Side-chain replacements in a minibinder against a SocA-like Panacea domain protein

The target was an antitoxin SocA-like Panacea domain-containing protein, possibly a single domain of it: MPDAKTVAQYIIAFFQKAGDPVSNLKLQKLLYYVQGWHLGLYGKPAFEGSFQAWVHGPVNPDVYHQYKAFRWNPINEEVATPTSISSELTRHIDEVLDVYGVDSGWELERRTHLEAPWIDARRGLPPDAESTEVISNESMAQFFKQQAAA

The starting design was a 70-residue minibinder: MSVEEKRARWRAREEERVLKKVEKMFPDAVPELEKLAAEGPSYDTPFERLKFFNKVKRAYEARMAREGRR

Co-folded model of the target and the binder:
């Protein structure tokens, strides 16, 4: 199973080749939905790494810090498409991008703010309060499994 | 329900959401997007569908800018 940075490289390359480079914000939300749906559909994580319940929604800190120099701007750094991702995982990632790739990072952030994994990990903090609380794979699996059954 | 059936239901729900999003944001583009969705085989990959969506979005935004609408 790949690490989060490898999956992030795949997503960045995908959007770069599509002519619509992704921002760090949108990258984080797409990573989150890749992991969440994988947990919900297959009962196991798609990649190594965890998400934290930041103000702007779920964030993988290692990936965030790698691309934070772009701030809110598109990541227009040239990134090679990884060759270490299985064809099965590639199909899953493409499916998530097909569904959520049309939304802005802001729209995806708002969506995560309405979903149990982020809400519960906030533990009653005000929406603008800083937090690094972990959004557990168990919490994500529970939510996305329910969504898959709806 | 099998994993494949769950995926199909998830996909159907989100495709409907995307069409409704387009209808609200770019009413003029809805017929073109529905035509391309109906053509299915021509746009078999998520990558090609996203490229098409972006092309339509850019064309719509350019039209709105020419007409003084934003």
């Amino acid at each position: 199973m790949p690490d989060a940075k490898t999956v992030a490289q795949y997503i960045i390359a995908f959007f770069q080749k599509a002519g619509d480079p992704v921002s760090n914000l949108k990258l984080q939300k797409l990573l989150y939905y890749v992991q969440g749906w994988h947990l919900g559909l297959y009962g196991k994580p798609a990649f190594e790494g965890s998400f934290q319940a930041w103000v702007h929604g779920p964030v993988n800190p290692d990936v965030y810090h790698q691309y934070k120099a772009f701030r809110w701007n598109p990541i227009n750094e040239e990134v090679a498409t990884p060759t270490s991702i299985s064809s099965e995982l590639t199909r899953h990632i493409d499916e998530v991008l097909d569904v959520y790739g049309v939304d802005s990072g802001w729209e995806l952030e708002r969506r995560t703010h309405l979903e149990a994994p982020w809400i519960d990990a906030r533990r009653g903090l005000p929406p603008d309060a800083e937090s690094t609380e972990v959004i557990s794979n168990e919490s994500m699996a529970q939510f996305f499994k329910q969504q898959a059954a709806a | 329900m099998s994993v494949e059936e769950k995926r199909a239901r998830w996909r159907a729900r989100e495709e409907e959401r995307v069409l409704k999003k387009v209808e609200k944001m770019f009413p003029d583009a809805v017929p073109e997007l529905e035509k391309l969705a109906a053509e299915g085989p021509s746009y078999d990959t998520p990558f090609e569908r996203l490229k098409f969506f972006n092309k339509v979005k850019r064309a719509y935004e350019a039209r709105m800018a020419r007409e003084g609408r934003r």

The site was largely helical. Helix 1 of the binder ran across target W37, L41, V96, V99 and V102, a hydrophobic surface bordered by E95, D98, D103, E107 and R111. Helix 3 covered target F14, F15, K17 and A18 and also reached D98 and V102. All structures and effects described here are computed predictions, plausible but untested by experiment. Each variant was built on the best design up to that point, called the reference, and compared with it.

The F47L/F53Y variant was predicted to bind the target far better than the starting design. In helix 3, L47 lay against target F14, K17 and A18, as the phenylalanine had, and Y53 kept the contact with target V102. The smaller, more flexible leucine may have fitted its patch more easily, but the unchanged partners neither explained the gain nor showed which replacement supplied it. Both were carried forward in the new reference.

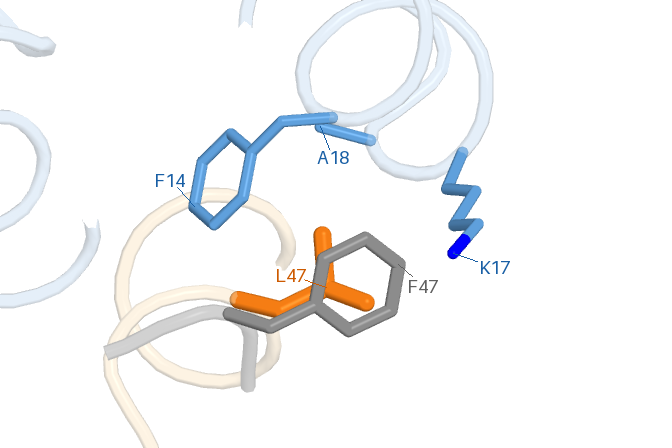
F47L beside target F14, K17 and A18, with the old side chain in gray, the new one in orange and target residues in blue. Each close-up shows one of several predicted models, with close polar atoms joined by dashes; the description keeps to bonds found in a majority of the models.

The E4H/R17D variant looked, in the model, like a far worse binder than the reference. In helix 1, E4 had formed a salt bridge with target R91, while R17 had paired with target D103 and hydrogen-bonded to the backbone of target V99. Neither new residue held a lasting contact, and binder V18 and K21 lost their links to target V102 and E107, respectively. An aspartate probably suited this acidic edge poorly, although the two replacements were not separated.

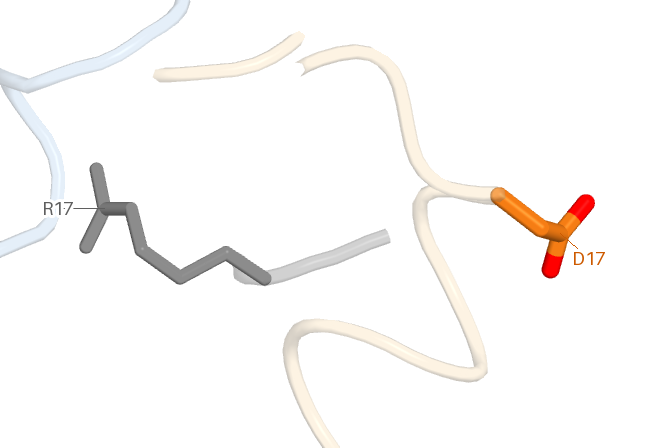
R17D, with the old binder laid onto the new pose and no target residue close enough to draw.

Relative to the reference, W10E/F26D was predicted to strongly disfavor complex formation. Binder W10 had rested against target W37, L41, V96 and V99. The glutamate engaged none of them, and the binder adopted a different pose. Loop position 26 had no persistent target contact before or after, so exchanging a large hydrophobic ring for a charge at position 10 was the likelier cause.

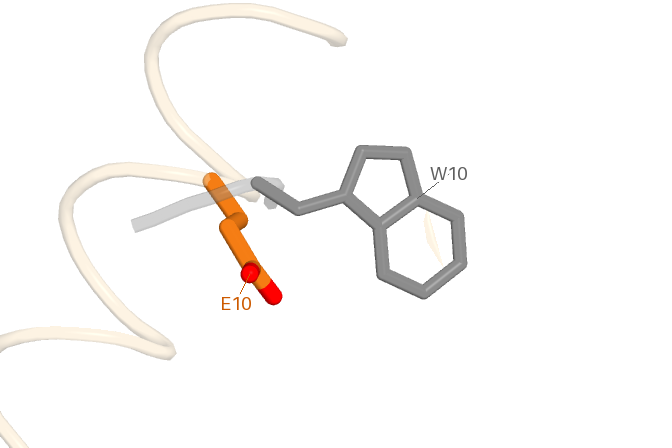
W10E, with the old binder superposed on the new pose and no target residue near enough to show.

Engineered into the reference, W10E/Y53F greatly loosened predicted binding. E10 again left the hydrophobic patch unoccupied, the pose again changed, and F53 lacked the contact that Y53 had made with target V102. A similar result with a different second replacement pointed to the loss of W10.

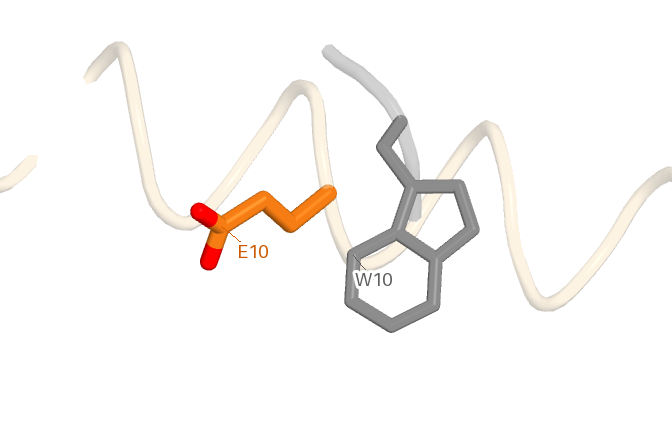
W10E in the W10E/Y53F variant, with the old binder laid onto the new pose and no target residue within drawing range.

The K6R/V18M variant was predicted to bind the target worse. In helix 1, R6 kept the lysine's contact with target A148 and added a hydrogen bond to the backbone of target L41, while M18 touched target V102 as the valine had. These contacts did not account for the decline, and the reference was retained.

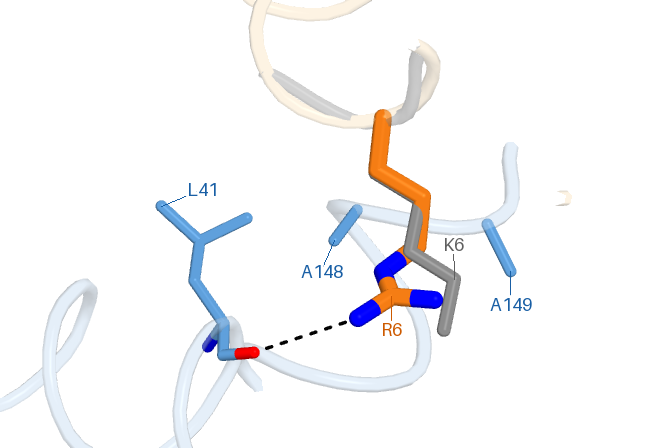
K6R with target L41, A148 and A149.

The R17F/Y53V variant was modelled as a far worse binder. The phenylalanine could reproduce neither the arginine's salt bridge with target D103 nor its hydrogen bond to the V99 backbone, and binder K21 again lost target E107. V53 still reached target V102. Together with R17D, this suggested that position 17 needed a positively charged hydrogen-bond donor, although the smaller residue at 53 may have contributed.

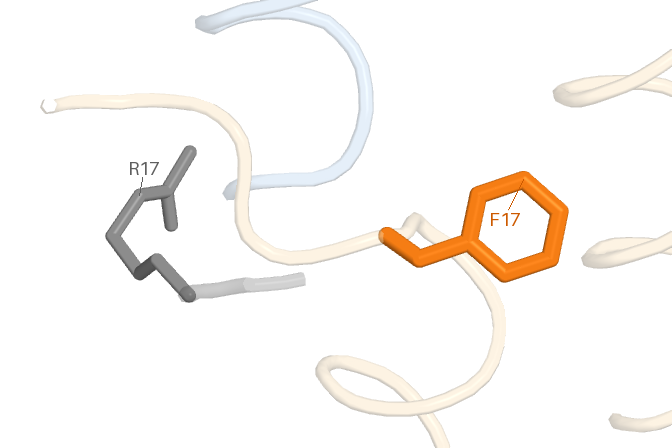
R17F, with the old binder superposed on the new pose and no target residue close enough to draw.

E14K/L47F appeared in the model to strongly disfavor the complex. Binder E14 had lain against target V99 and paired with target R111, and L47 had covered target F14, K17 and A18. The variant could not be placed reliably, so its contacts were unknown. Phenylalanine at 47 had been accommodated in the starting design, which made a lysine facing target R111 the more likely disruption.

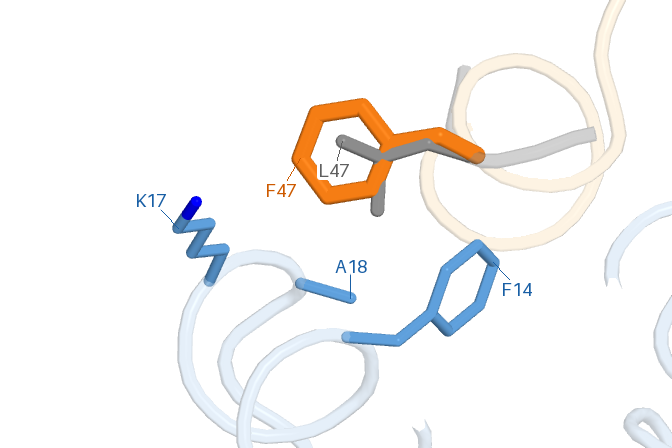
L47F with target F14, K17 and A18.

Introducing R11G/R58K sharply weakened predicted binding. In the reference, binder R11 formed a salt bridge with target D98 and touched target V99, while R58 in helix 3 hydrogen-bonded to the backbone of target G19. No dependable pose emerged. Glycine removed the side chain and tends to destabilize helices, so it probably cost more than the conservative lysine replacement.

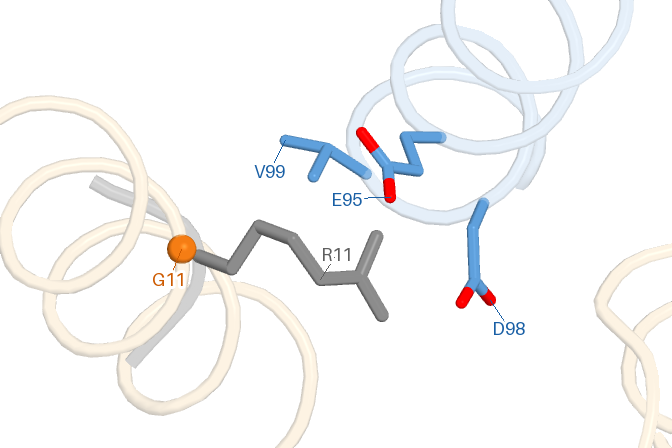
R11G with target E95, D98 and V99.

The E4H/R11E variant was computed to bind far worse. It removed the binder residues that had paired with target R91 and D98, and its position on the target was uncertain. A glutamate at 11 would be expected to repel target E95 and D98. Both replacements at this position had removed a positive charge, but neither was tested alone.

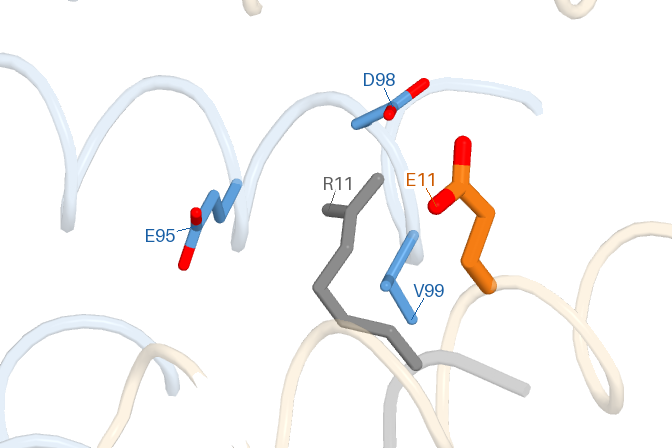
R11E, laid onto the earlier design's pose, with target E95, D98 and V99.

The K6E/E14L variant looked like a far worse binder in the prediction, with no reliable pose. Binder K6 had contacted target A148, near the end of the chain. Leucine at 14 could in principle have kept the contact with target V99, but it could not pair with target R111. As with E14K, the missing salt bridge was a plausible cause, though K6E may have shared the responsibility.

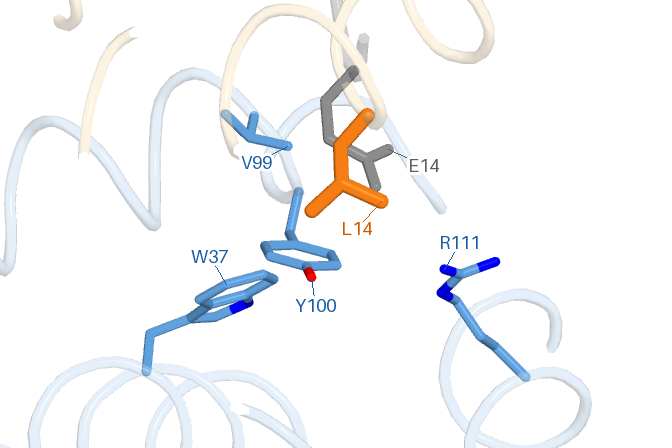
E14L with target W37, V99, Y100 and R111.

R13S/Y53L was predicted to disfavor complex formation substantially. The short serine lost the hydrogen bond from R13 to the backbone of target Q147, and L53 only grazed target V102. Binder K6 also left target A148. New contacts elsewhere in helix 1, including a hydrogen bond from R9 to the backbone of target A149, apparently did not compensate.

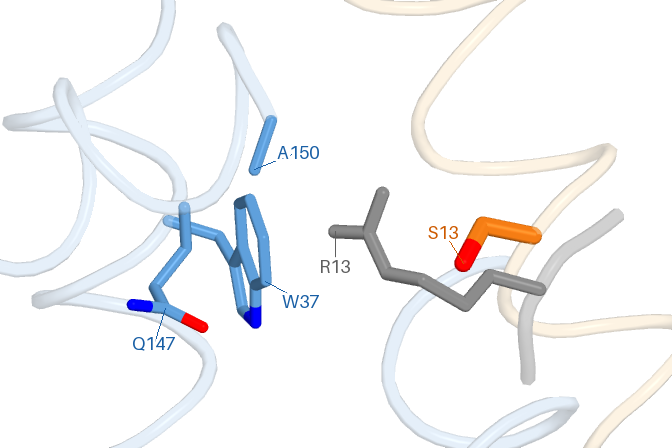
R13S with target W37, Q147 and A150.

Engineered into the reference, Y43R/Y53F tightened predicted binding. Loop position 43 made no lasting target contact as either residue, and F53 met target V102 as the tyrosine had. The contacts therefore left the gain unexplained, although the added positive charge may have complemented the acidic site from a distance. The result suggested that the tyrosine hydroxyl at 53 was dispensable, and that W10E had driven the decline of W10E/Y53F. This variant, which retained L47, became the reference.

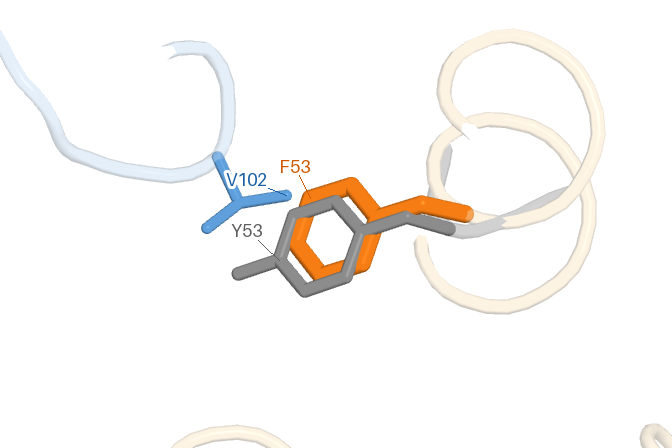
Y53F with target V102.

The S42G/P46A variant was predicted to bind far worse than this new reference. Binder P46 in helix 3 had sat against target D94 and D98, whereas A46 did not, and loop position 42 stayed clear of the target. The pose shifted, and L47 lost target F14, K17 and A18 while other contacts formed. Replacing a rigid proline and adding a flexible glycine may have loosened the placement of helix 3.

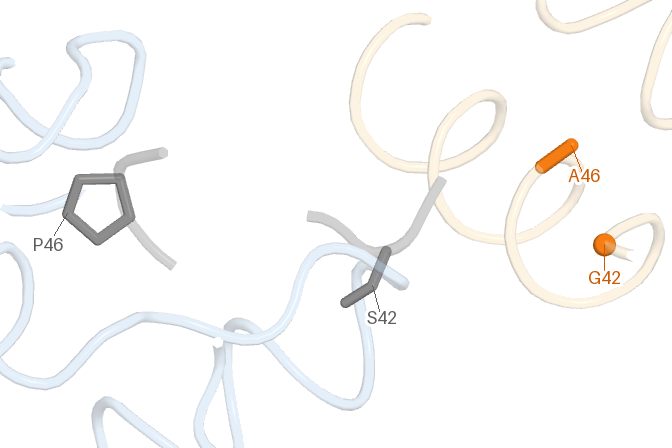
P46A and S42G, with the old binder laid onto the new pose and no target residue near enough to show.

The S42G/R49I variant was also modelled as a far worse binder, and no trustworthy pose was found. In helix 3, R49 had formed a salt bridge with target D98, which isoleucine could not provide. Because S42G appeared in both this variant and the previous one, an effect of the loop glycine could not be excluded.

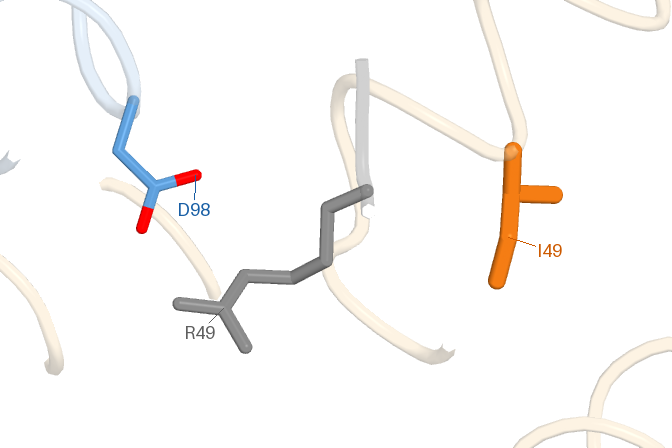
R49I, laid onto the earlier design's pose, with target D98.

Relative to the reference, K6I/K21E seemed in the model to strongly disfavor the complex, leaving the binder's placement unresolved. Binder K6 had touched target A148. K21 had laid its aliphatic stem against target V102 and paired its amine with target D103 and E107. Reversing that charge probably turned attraction into repulsion, though the effect of K6I was not isolated.

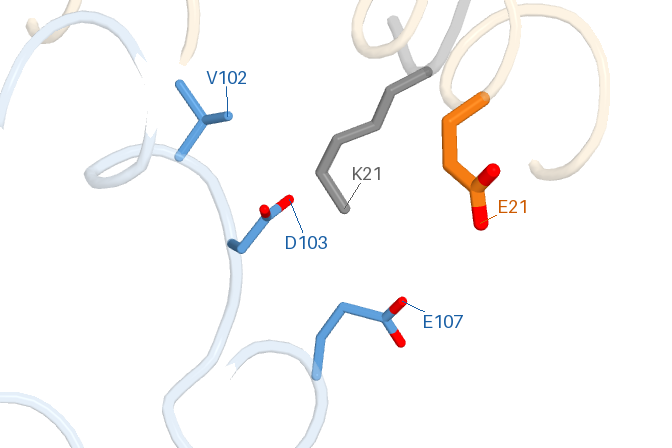
K21E with target V102, D103 and E107.

Introducing W10D/P46L greatly loosened predicted binding and gave no credible pose. It removed the tryptophan from target W37, L41, V96 and V99 and the proline from target D94 and D98. A short, charged aspartate would be expected to suit the hydrophobic patch as poorly as glutamate, and the leucine may have added to the loss.

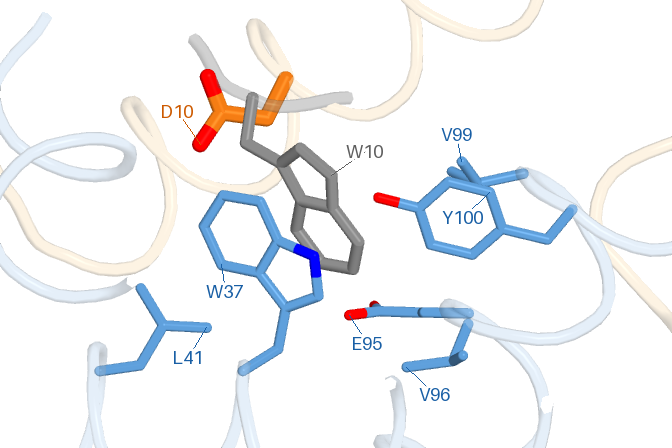
W10D, laid onto the earlier design's pose, with target W37, L41, E95, V96, V99 and Y100.

The best design overall was the Y43R/Y53F variant. With position 53 restored to phenylalanine, it differed from the start only by Y43R and F47L. It was predicted to bind far better than the starting design, and its interface was modelled with confidence.

Its sequence was: MSVEEKRARWRAREEERVLKKVEKMFPDAVPELEKLAAEGPSRDTPLERLKFFNKVKRAYEARMAREGRR

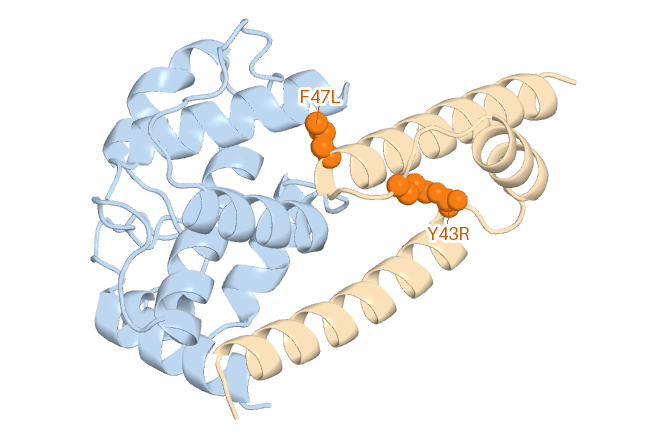
The final complex, with the target in pale blue, the binder in pale orange and the side chains that differ from the start as orange spheres.

Since all replacements came in pairs, the preferences of single positions remained inferences. The predictions favored a large hydrophobic ring at binder position 10, set against target W37, L41, V96 and V99. Around it they favored complementary charges: binder R11 and R49 at target D98, R17 at target D103, K21 at target D103 and E107, and the acidic binder E14 and E4 at target R111 and R91. A long hydrogen-bond donor at 13 reached the backbone of target Q147. In helix 3, the favored designs had proline at 46, leucine at 47 against target F14, K17 and A18, and an aromatic ring at 53 against target V102. Arginine at 43 accompanied a gain without a lasting target contact. The predictions argued against acidic residues at 10, against removing or reversing the paired charges, and against glycine at 11 or 42.